Recognition of HxlR by a nanobody

A proline set in a helix marked the site studied on the HTH-type transcriptional activator HxlR. Nearby, a strand offered both side chains and backbone to a binding partner.

Target sequence: MIKWNGKEYRCPVEVGMDAISGKWKSLILWHLHEGDKRYKELERIVPGVSQKMLTQQLKEMERDGLLIRTVYPEVPPRVEYALTPLGHSAFPILKMMHDWAIDELGCEHACTRSSD

Starting nanobody sequence: QVQLQESGGGLVQAGGSLRLSCAASGTIYSIKLMGWYRQAPGKERELVASIADNGSTYYADSVKGRFTISRDNAKNTVYLQMNSLKPEDTAVYYCAVHARLPDDPDEIKKYWGQGTQVTVSS

Computed backbone of the complex, before any changes:
């Protein structure tokens, strides 16, 4: 058995899936690779996510060491998210999945950029 | 509460090397992440390299194989060894540190250095 962050697994691929897979985590990681984002920016670029769900996903990714949450001492405080080196190291995996979907599954276009 | 002292910038010929240093001082509980950003005239500031407290490193594609980041946890100092420098590396380089302070150990705050100029001539 493999242990990671208080969970047990049979195969390392399960660890990777828990860390970065799912509707929200993959999109969060994808867009943070483009640059640091504020909470409201993430909320806008991951449409359909509730604030409760977005907060939960960000906390899990922070706990897992993929991103870091920082506070700028403003009134009100400004919070930004950035990928850690571990988080950046996962992006090529998502890029391969993205490209495979275009090349083999018939997806017509790439992900929408965060600036849109 | 955290002060960053950068050093090591300057003028160098293409193909040359420079080593940047950044020492963090003040009342610090822990430093989670240290890194180097750069900003060329008319460009947005970009992350060049970062290093976490567990030793994991990140490098932008434009500098992989040429730059090496390291940290000395005892001195709270991060280094950027820049080899095979190109004119495109010309920028102001900023040290950034993500740290917890003793009076608020649940919050990570980001601190910036004042920047050091790196100029690579052809």
């Amino acid at each position: 058995m493999i242990k990671w962050n208080g969970k047990e697994y049979r195969c390392p691929v399960e660890v990777g899936m828990d860390a970065i897979s799912g509707k929200w985590k993959s999109l969060i990681l994808w867009h943070l690779h483009e640059g640091d984002k504020r909470y409201k920016e993430l909320e806008r670029i991951v449409p359909g996510v509730s604030q409760k769900m977005l907060t939960q996903q960000l906390k899990e990714m922070e706990r897992d060491g993929l991103l870091i949450r920082t506070v700028y001492p403003e009134v009100p405080p400004r919070v930004e998210y950035a990928l850690t080196p571990l988080g950046h190291s996962a992006f090529p995996i998502l890029k391969m999945m993205h490209d495979w979907a275009i090349d083999e599954l018939g997806c017509e276009h790439a992900c929408t950029r965060s600036s849109d | 509460q955290v002060q960053l002292q950068e050093s090591g910038g300057g003028l160098v010929q293409a193909g040359g090397s420079l080593r940047l240093s950044c020492a963090a001082s003040g009342t610090i509980y822990s430093i989670k992440l240290m890194g180097w950003y750069r900003q060329a005239p008319g460009k947005e500031r970009e992350l060049v390299a970062s290093i976490a407290d567990n030793g994991s490193t990140y490098y932008a594609d434009s500098v992989k194989g040429r730059f090496t980041i390291s940290r000395d946890n005892a001195k709270n100092t991060v280094y950027l060894q820049m080899n095979s420098l190109k004119p495109e590396d010309t920028a102001v380089y900023y040290c950034a540190v993500h740290a917890r302070l003793p009076d608020d150990p649940d919050e990570i705050k980001k601190y910036w250095g004042q920047g050091t100029q790196v100029t690579v001539s052809s």

None of these binders was made or assayed; their structures and binding effects were all computed. Numbering is sequential along each chain and follows no antibody scheme.

Initially, the target's P85 met binder residues L33 (CDR1), A52 and Y58 (both CDR2). Target I68, on the strand, met binder K32 and L33, along with H98 and I108 of CDR3. Each candidate was made from, and compared with, the best design so far, called the reference. All replacements were in the binder.

1. Replacing S to Y at position 50, E to L at position 107 and I to S at position 108 was computed to be strongly unfavorable. S50 had grazed target P85, E107 had formed a salt bridge with target R69, and I108 had packed against target I68 while hydrogen-bonding to the V71 backbone. No reliable binding geometry emerged, and the three effects could not be separated.

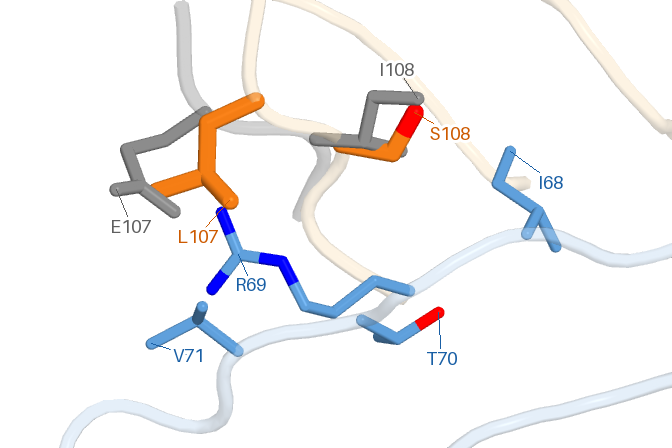
I to S at position 108 and E to L at position 107, with old side chains gray, new ones orange and target I68 through V71 blue. Here and below, any dashes link polar atoms that lie close in one sampled model; only those that persist from model to model count as bonds in the text.

2. L to W at position 33 was predicted to destabilize the complex greatly. Leucine had bridged target I68 and P85, whereas the candidate could not be placed with confidence. The indole was probably too bulky for that space.

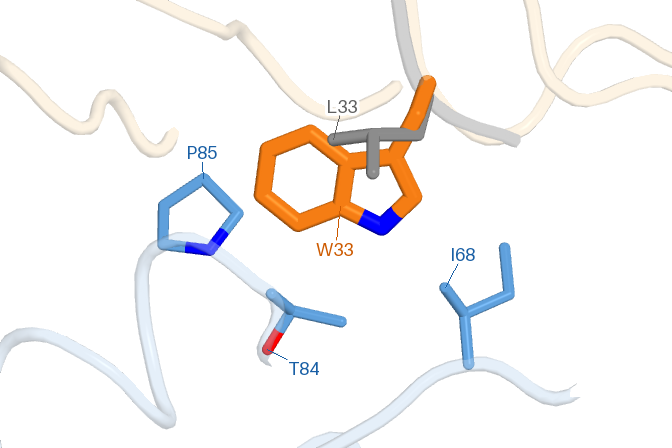
L to W at position 33, beside target I68, T84 and P85.

3. With K to R at position 109, in CDR3, the nanobody was predicted to bind better and became the reference. Both cationic residues only brushed target V71, and binder K32 lost its contact with target I68, so the contacts did not explain the gain.

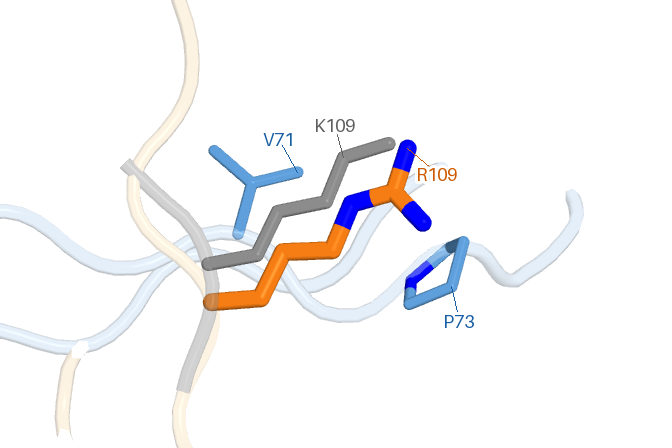
K to R at position 109, near target V71 and P73.

4. Y to R at position 58 was computed to be highly unfavorable. The tyrosine had rested against target H33, P85 and H88; with arginine, no dependable pose remained. A flexible, charged chain seemed a poor substitute for an aromatic face among these rings.

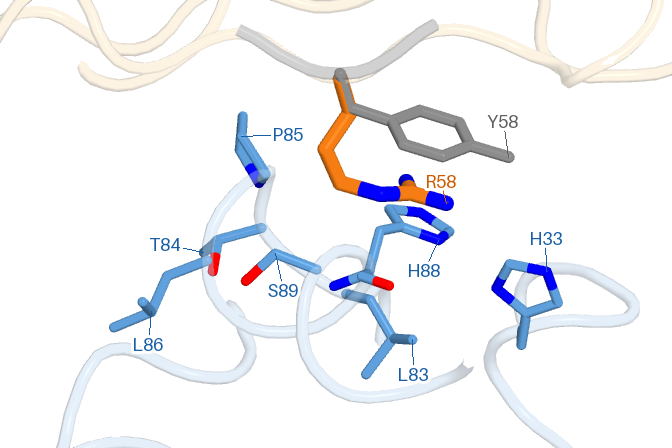
Y to R at position 58, with target H33, P85 and H88.

5. A to V at position 52 was predicted to destabilize the complex. Both residues packed against target P85, so no lost contact accounted for the result. The branched valine may have crowded the proline where a methyl group sufficed.

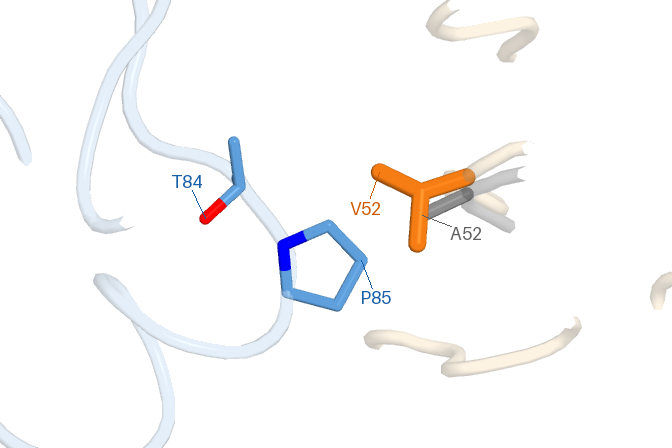
A to V at position 52, beside target T84 and P85.

6. The candidate carrying L to A at position 33 was predicted to bind far worse. Its placement became uncertain, probably because alanine was too short to span target I68 and P85 as leucine had.

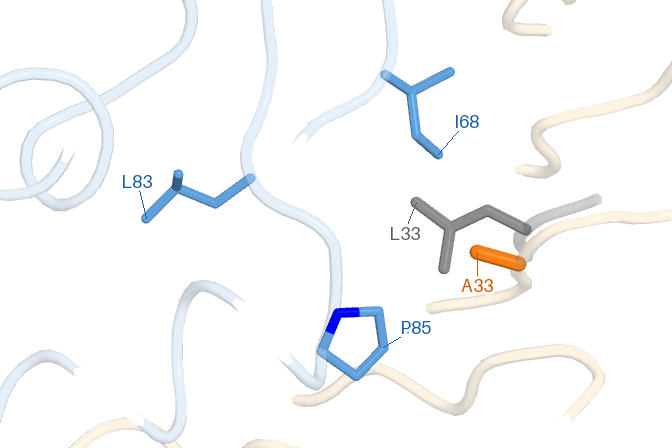
L to A at position 33, with target I68, L83 and P85.

7. E to D at position 107, in CDR3, was computed to be roughly neutral and was not retained. In this reference, glutamate only skimmed target V71, while aspartate packed against it. The shorter acid preserved the charge, and its closer contact brought no evident advantage.

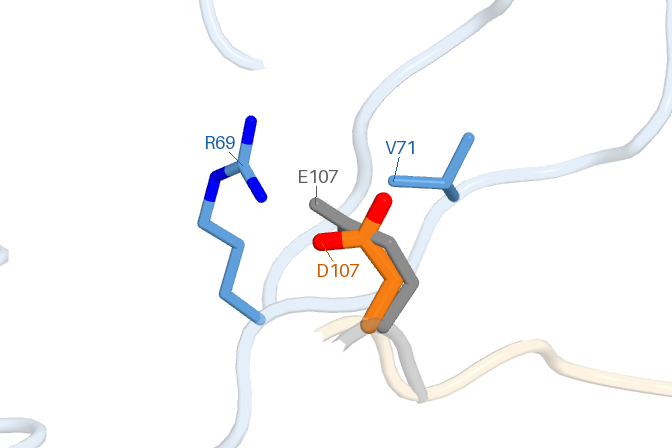
E to D at position 107, near target R69 and V71.

8. Together, L to A at position 33, E to M at position 107 and I to E at position 108 were predicted to destabilize the complex severely. No convincing arrangement was found. The alanine had already been damaging alone, which obscured any further cost of methionine near target V71, or of a charge where isoleucine had met target I68 and T70.

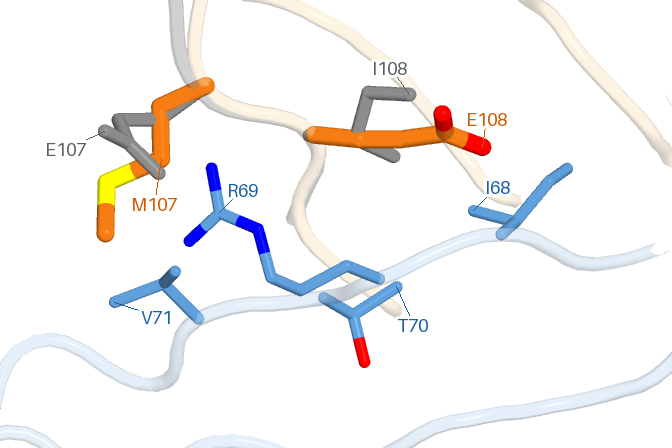
I to E at position 108 and E to M at position 107, along target I68 through V71.

9. T to V at position 57, in CDR2, left predicted binding about the same, and the reference stood. Either residue scarcely reached target P85, suggesting that the threonine hydroxyl mattered little at this margin.

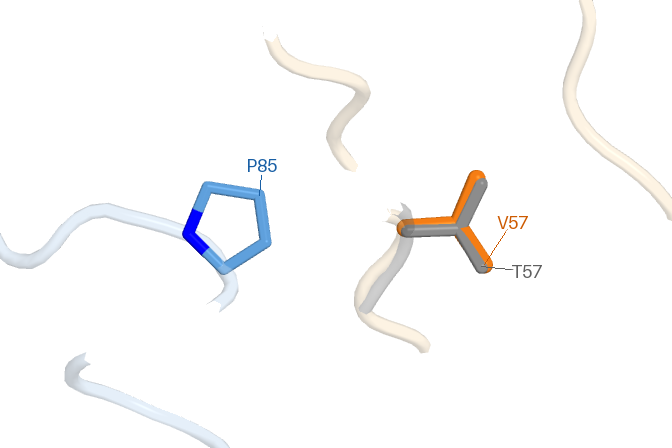
T to V at position 57, near target P85.

10. Y to A at position 58 was computed to be unfavorable. Alanine still met target P85 and H88 but no longer reached target H33. Binder H98 gained packing against target I68, and binder K110 a backbone hydrogen bond to target V71, but these apparently did not make up for the missing ring.

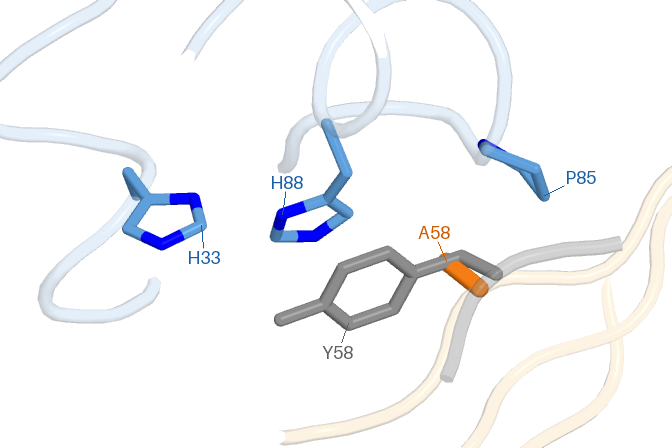
Y to A at position 58, facing target H33, P85 and H88.

11. Much worse binding was predicted for L to P at position 33. Leucine's packing against target I68 and P85 gave way to an ill-defined complex. Proline, with less reach and no backbone NH, may also have distorted CDR1.

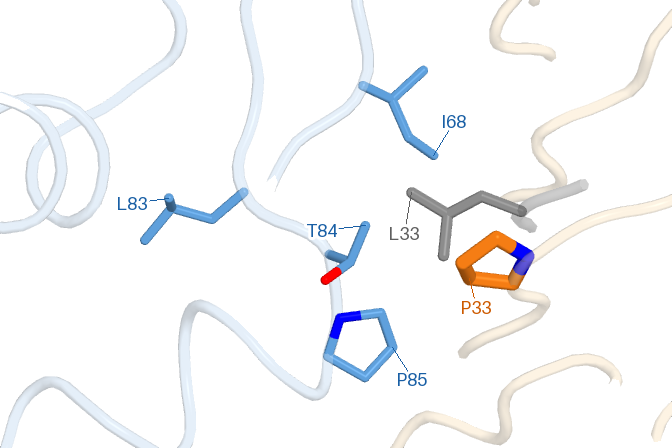
L to P at position 33, near target I68 and P85.

12. Y to F at position 58 made little difference to computed stability and was not carried forward. Phenylalanine kept the contacts with target H33, P85 and H88, implying that the ring did the work and the hydroxyl was dispensable.

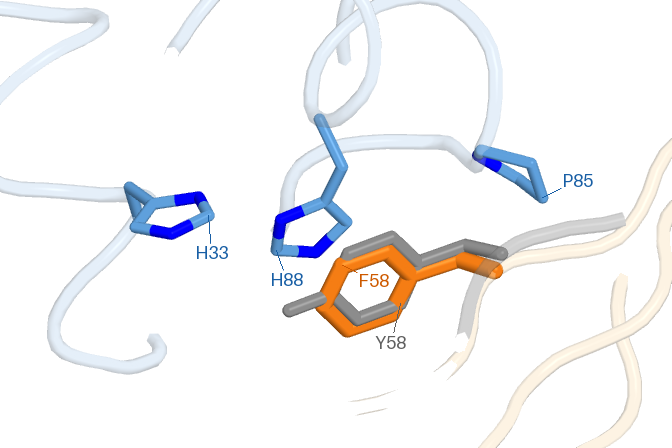
Y to F at position 58, beside target H33, P85 and H88.

13. I to T at position 108 was predicted to stabilize the complex, giving a new reference. Threonine, β-branched like isoleucine, preserved the packing against target I68 and T70 and the backbone hydrogen bond to V71. Binder K32 and H98 both regained contact with target I68, perhaps because the smaller side chain let them settle closer.

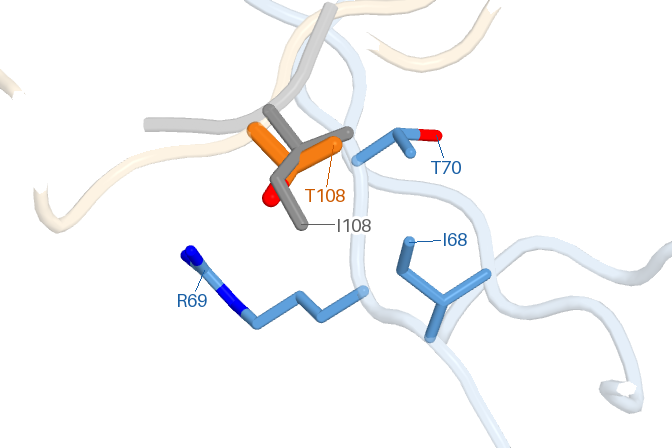
I to T at position 108, with target I68, R69 and T70.

14. The combination of K to R at position 32, Y to N at position 58 and E to F at position 107 was computed to be very unfavorable. The old residues had contacted, respectively, target I68, the rings of target H33, P85 and H88, and target V71. The candidate had no credible pose. Loss of the aromatic ring at position 58 was a plausible cause, but was not isolated.

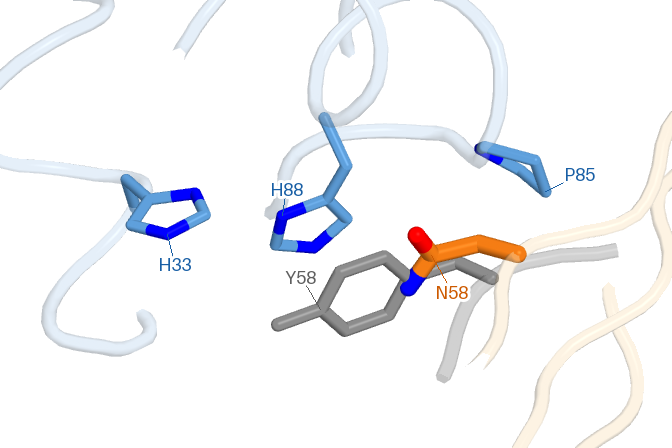
Y to N at position 58, near target H33, P85 and H88.

15. A candidate with L to H at position 33, I to Y at position 51 and S to R at position 56 was predicted to bind far worse. The new histidine still met target I68 and P85. In CDR2, tyrosine lost isoleucine's glancing contact with P85, while arginine kept serine's contact there and added target L86. A polar histidine between nonpolar partners may have been costly, although no single replacement could be blamed.

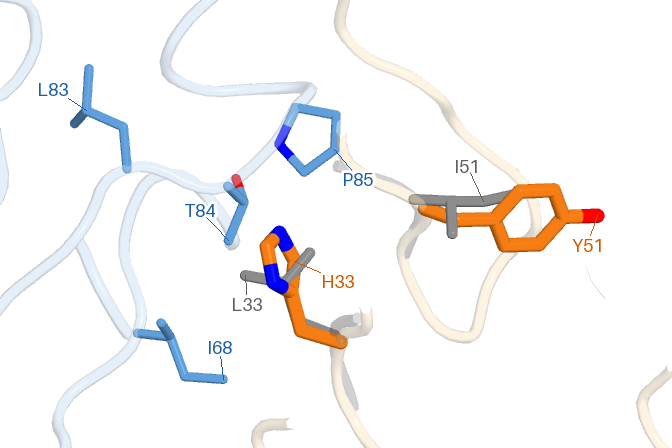
L to H at position 33 and I to Y at position 51, with target I68 and P85.

16. A large destabilization was predicted for Y to L at position 58. Where tyrosine had engaged target H33, P85 and H88, leucine supported no well-defined binding mode. Since even alanine had cost less, the branched shape may have fitted poorly despite being hydrophobic.

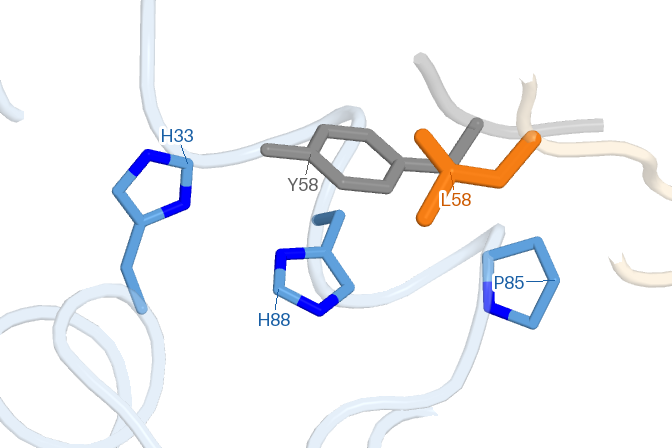
Y to L at position 58, with target H33, P85 and H88.

17. K to I at position 32, in CDR1, was computed to be strongly unfavorable. Lysine had lain against target I68, and without it the nanobody's orientation was unresolved. Its long, flexible chain may have reached that surface in a way a β-branched residue could not.

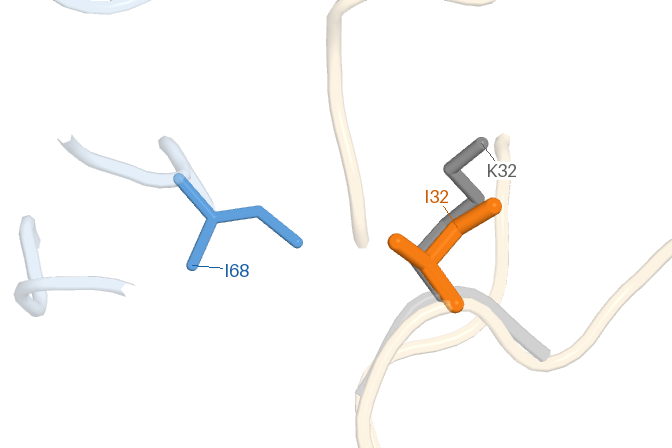
K to I at position 32, beside target I68.

18. Combining N to D at position 54, D to S at position 103 and R to K at position 109 was computed to be favorable, and all three were kept. Positions 54 (CDR2) and 103 (CDR3) made no persistent target contact before or after, and the restored lysine, like arginine, only grazed target T70 and V71. The contacts left the improvement unexplained.

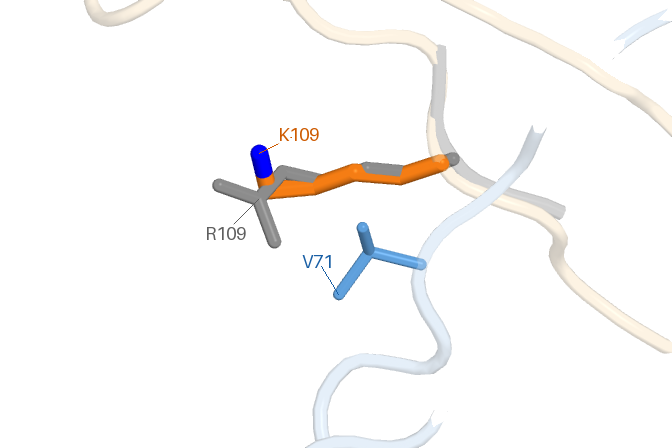
R to K at position 109, near target V71.

Candidate 18 was the best overall: QVQLQESGGGLVQAGGSLRLSCAASGTIYSIKLMGWYRQAPGKERELVASIADDGSTYYADSVKGRFTISRDNAKNTVYLQMNSLKPEDTAVYYCAVHARLPSDPDETKKYWGQGTQVTVSS

It differed from the start by N to D at position 54, D to S at position 103 and I to T at position 108. It was predicted to bind far better, although its interface was modelled with only moderate confidence.

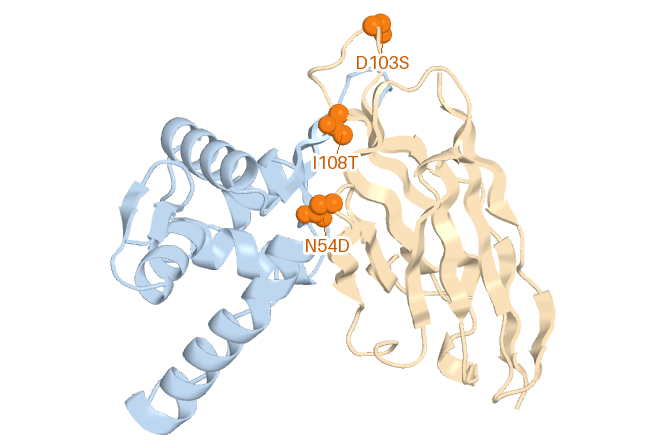
The whole final complex, with HxlR pale blue, the nanobody pale orange and side chains that differ from the start as orange spheres.

Around target P85, the predictions favored a binder with leucine at position 33, reaching across to target I68, a small alanine at 52, and tyrosine or phenylalanine at 58, facing target H33 and H88. Along the strand, they favored lysine at 32 and threonine at 108, its backbone paired with target V71. In the final model, binder H98 also packed against this strand, and salt bridges joined binder E107 to target R69 and binder K110 to target D36 and E80. From the framework, L47 met target H88, while Y37 and W112 hydrogen-bonded to target D36 and Y72, respectively. The predictions disfavored a much larger or smaller residue, or proline, at position 33, β-branching at 32 or 52, and loss of the aromatic ring at 58.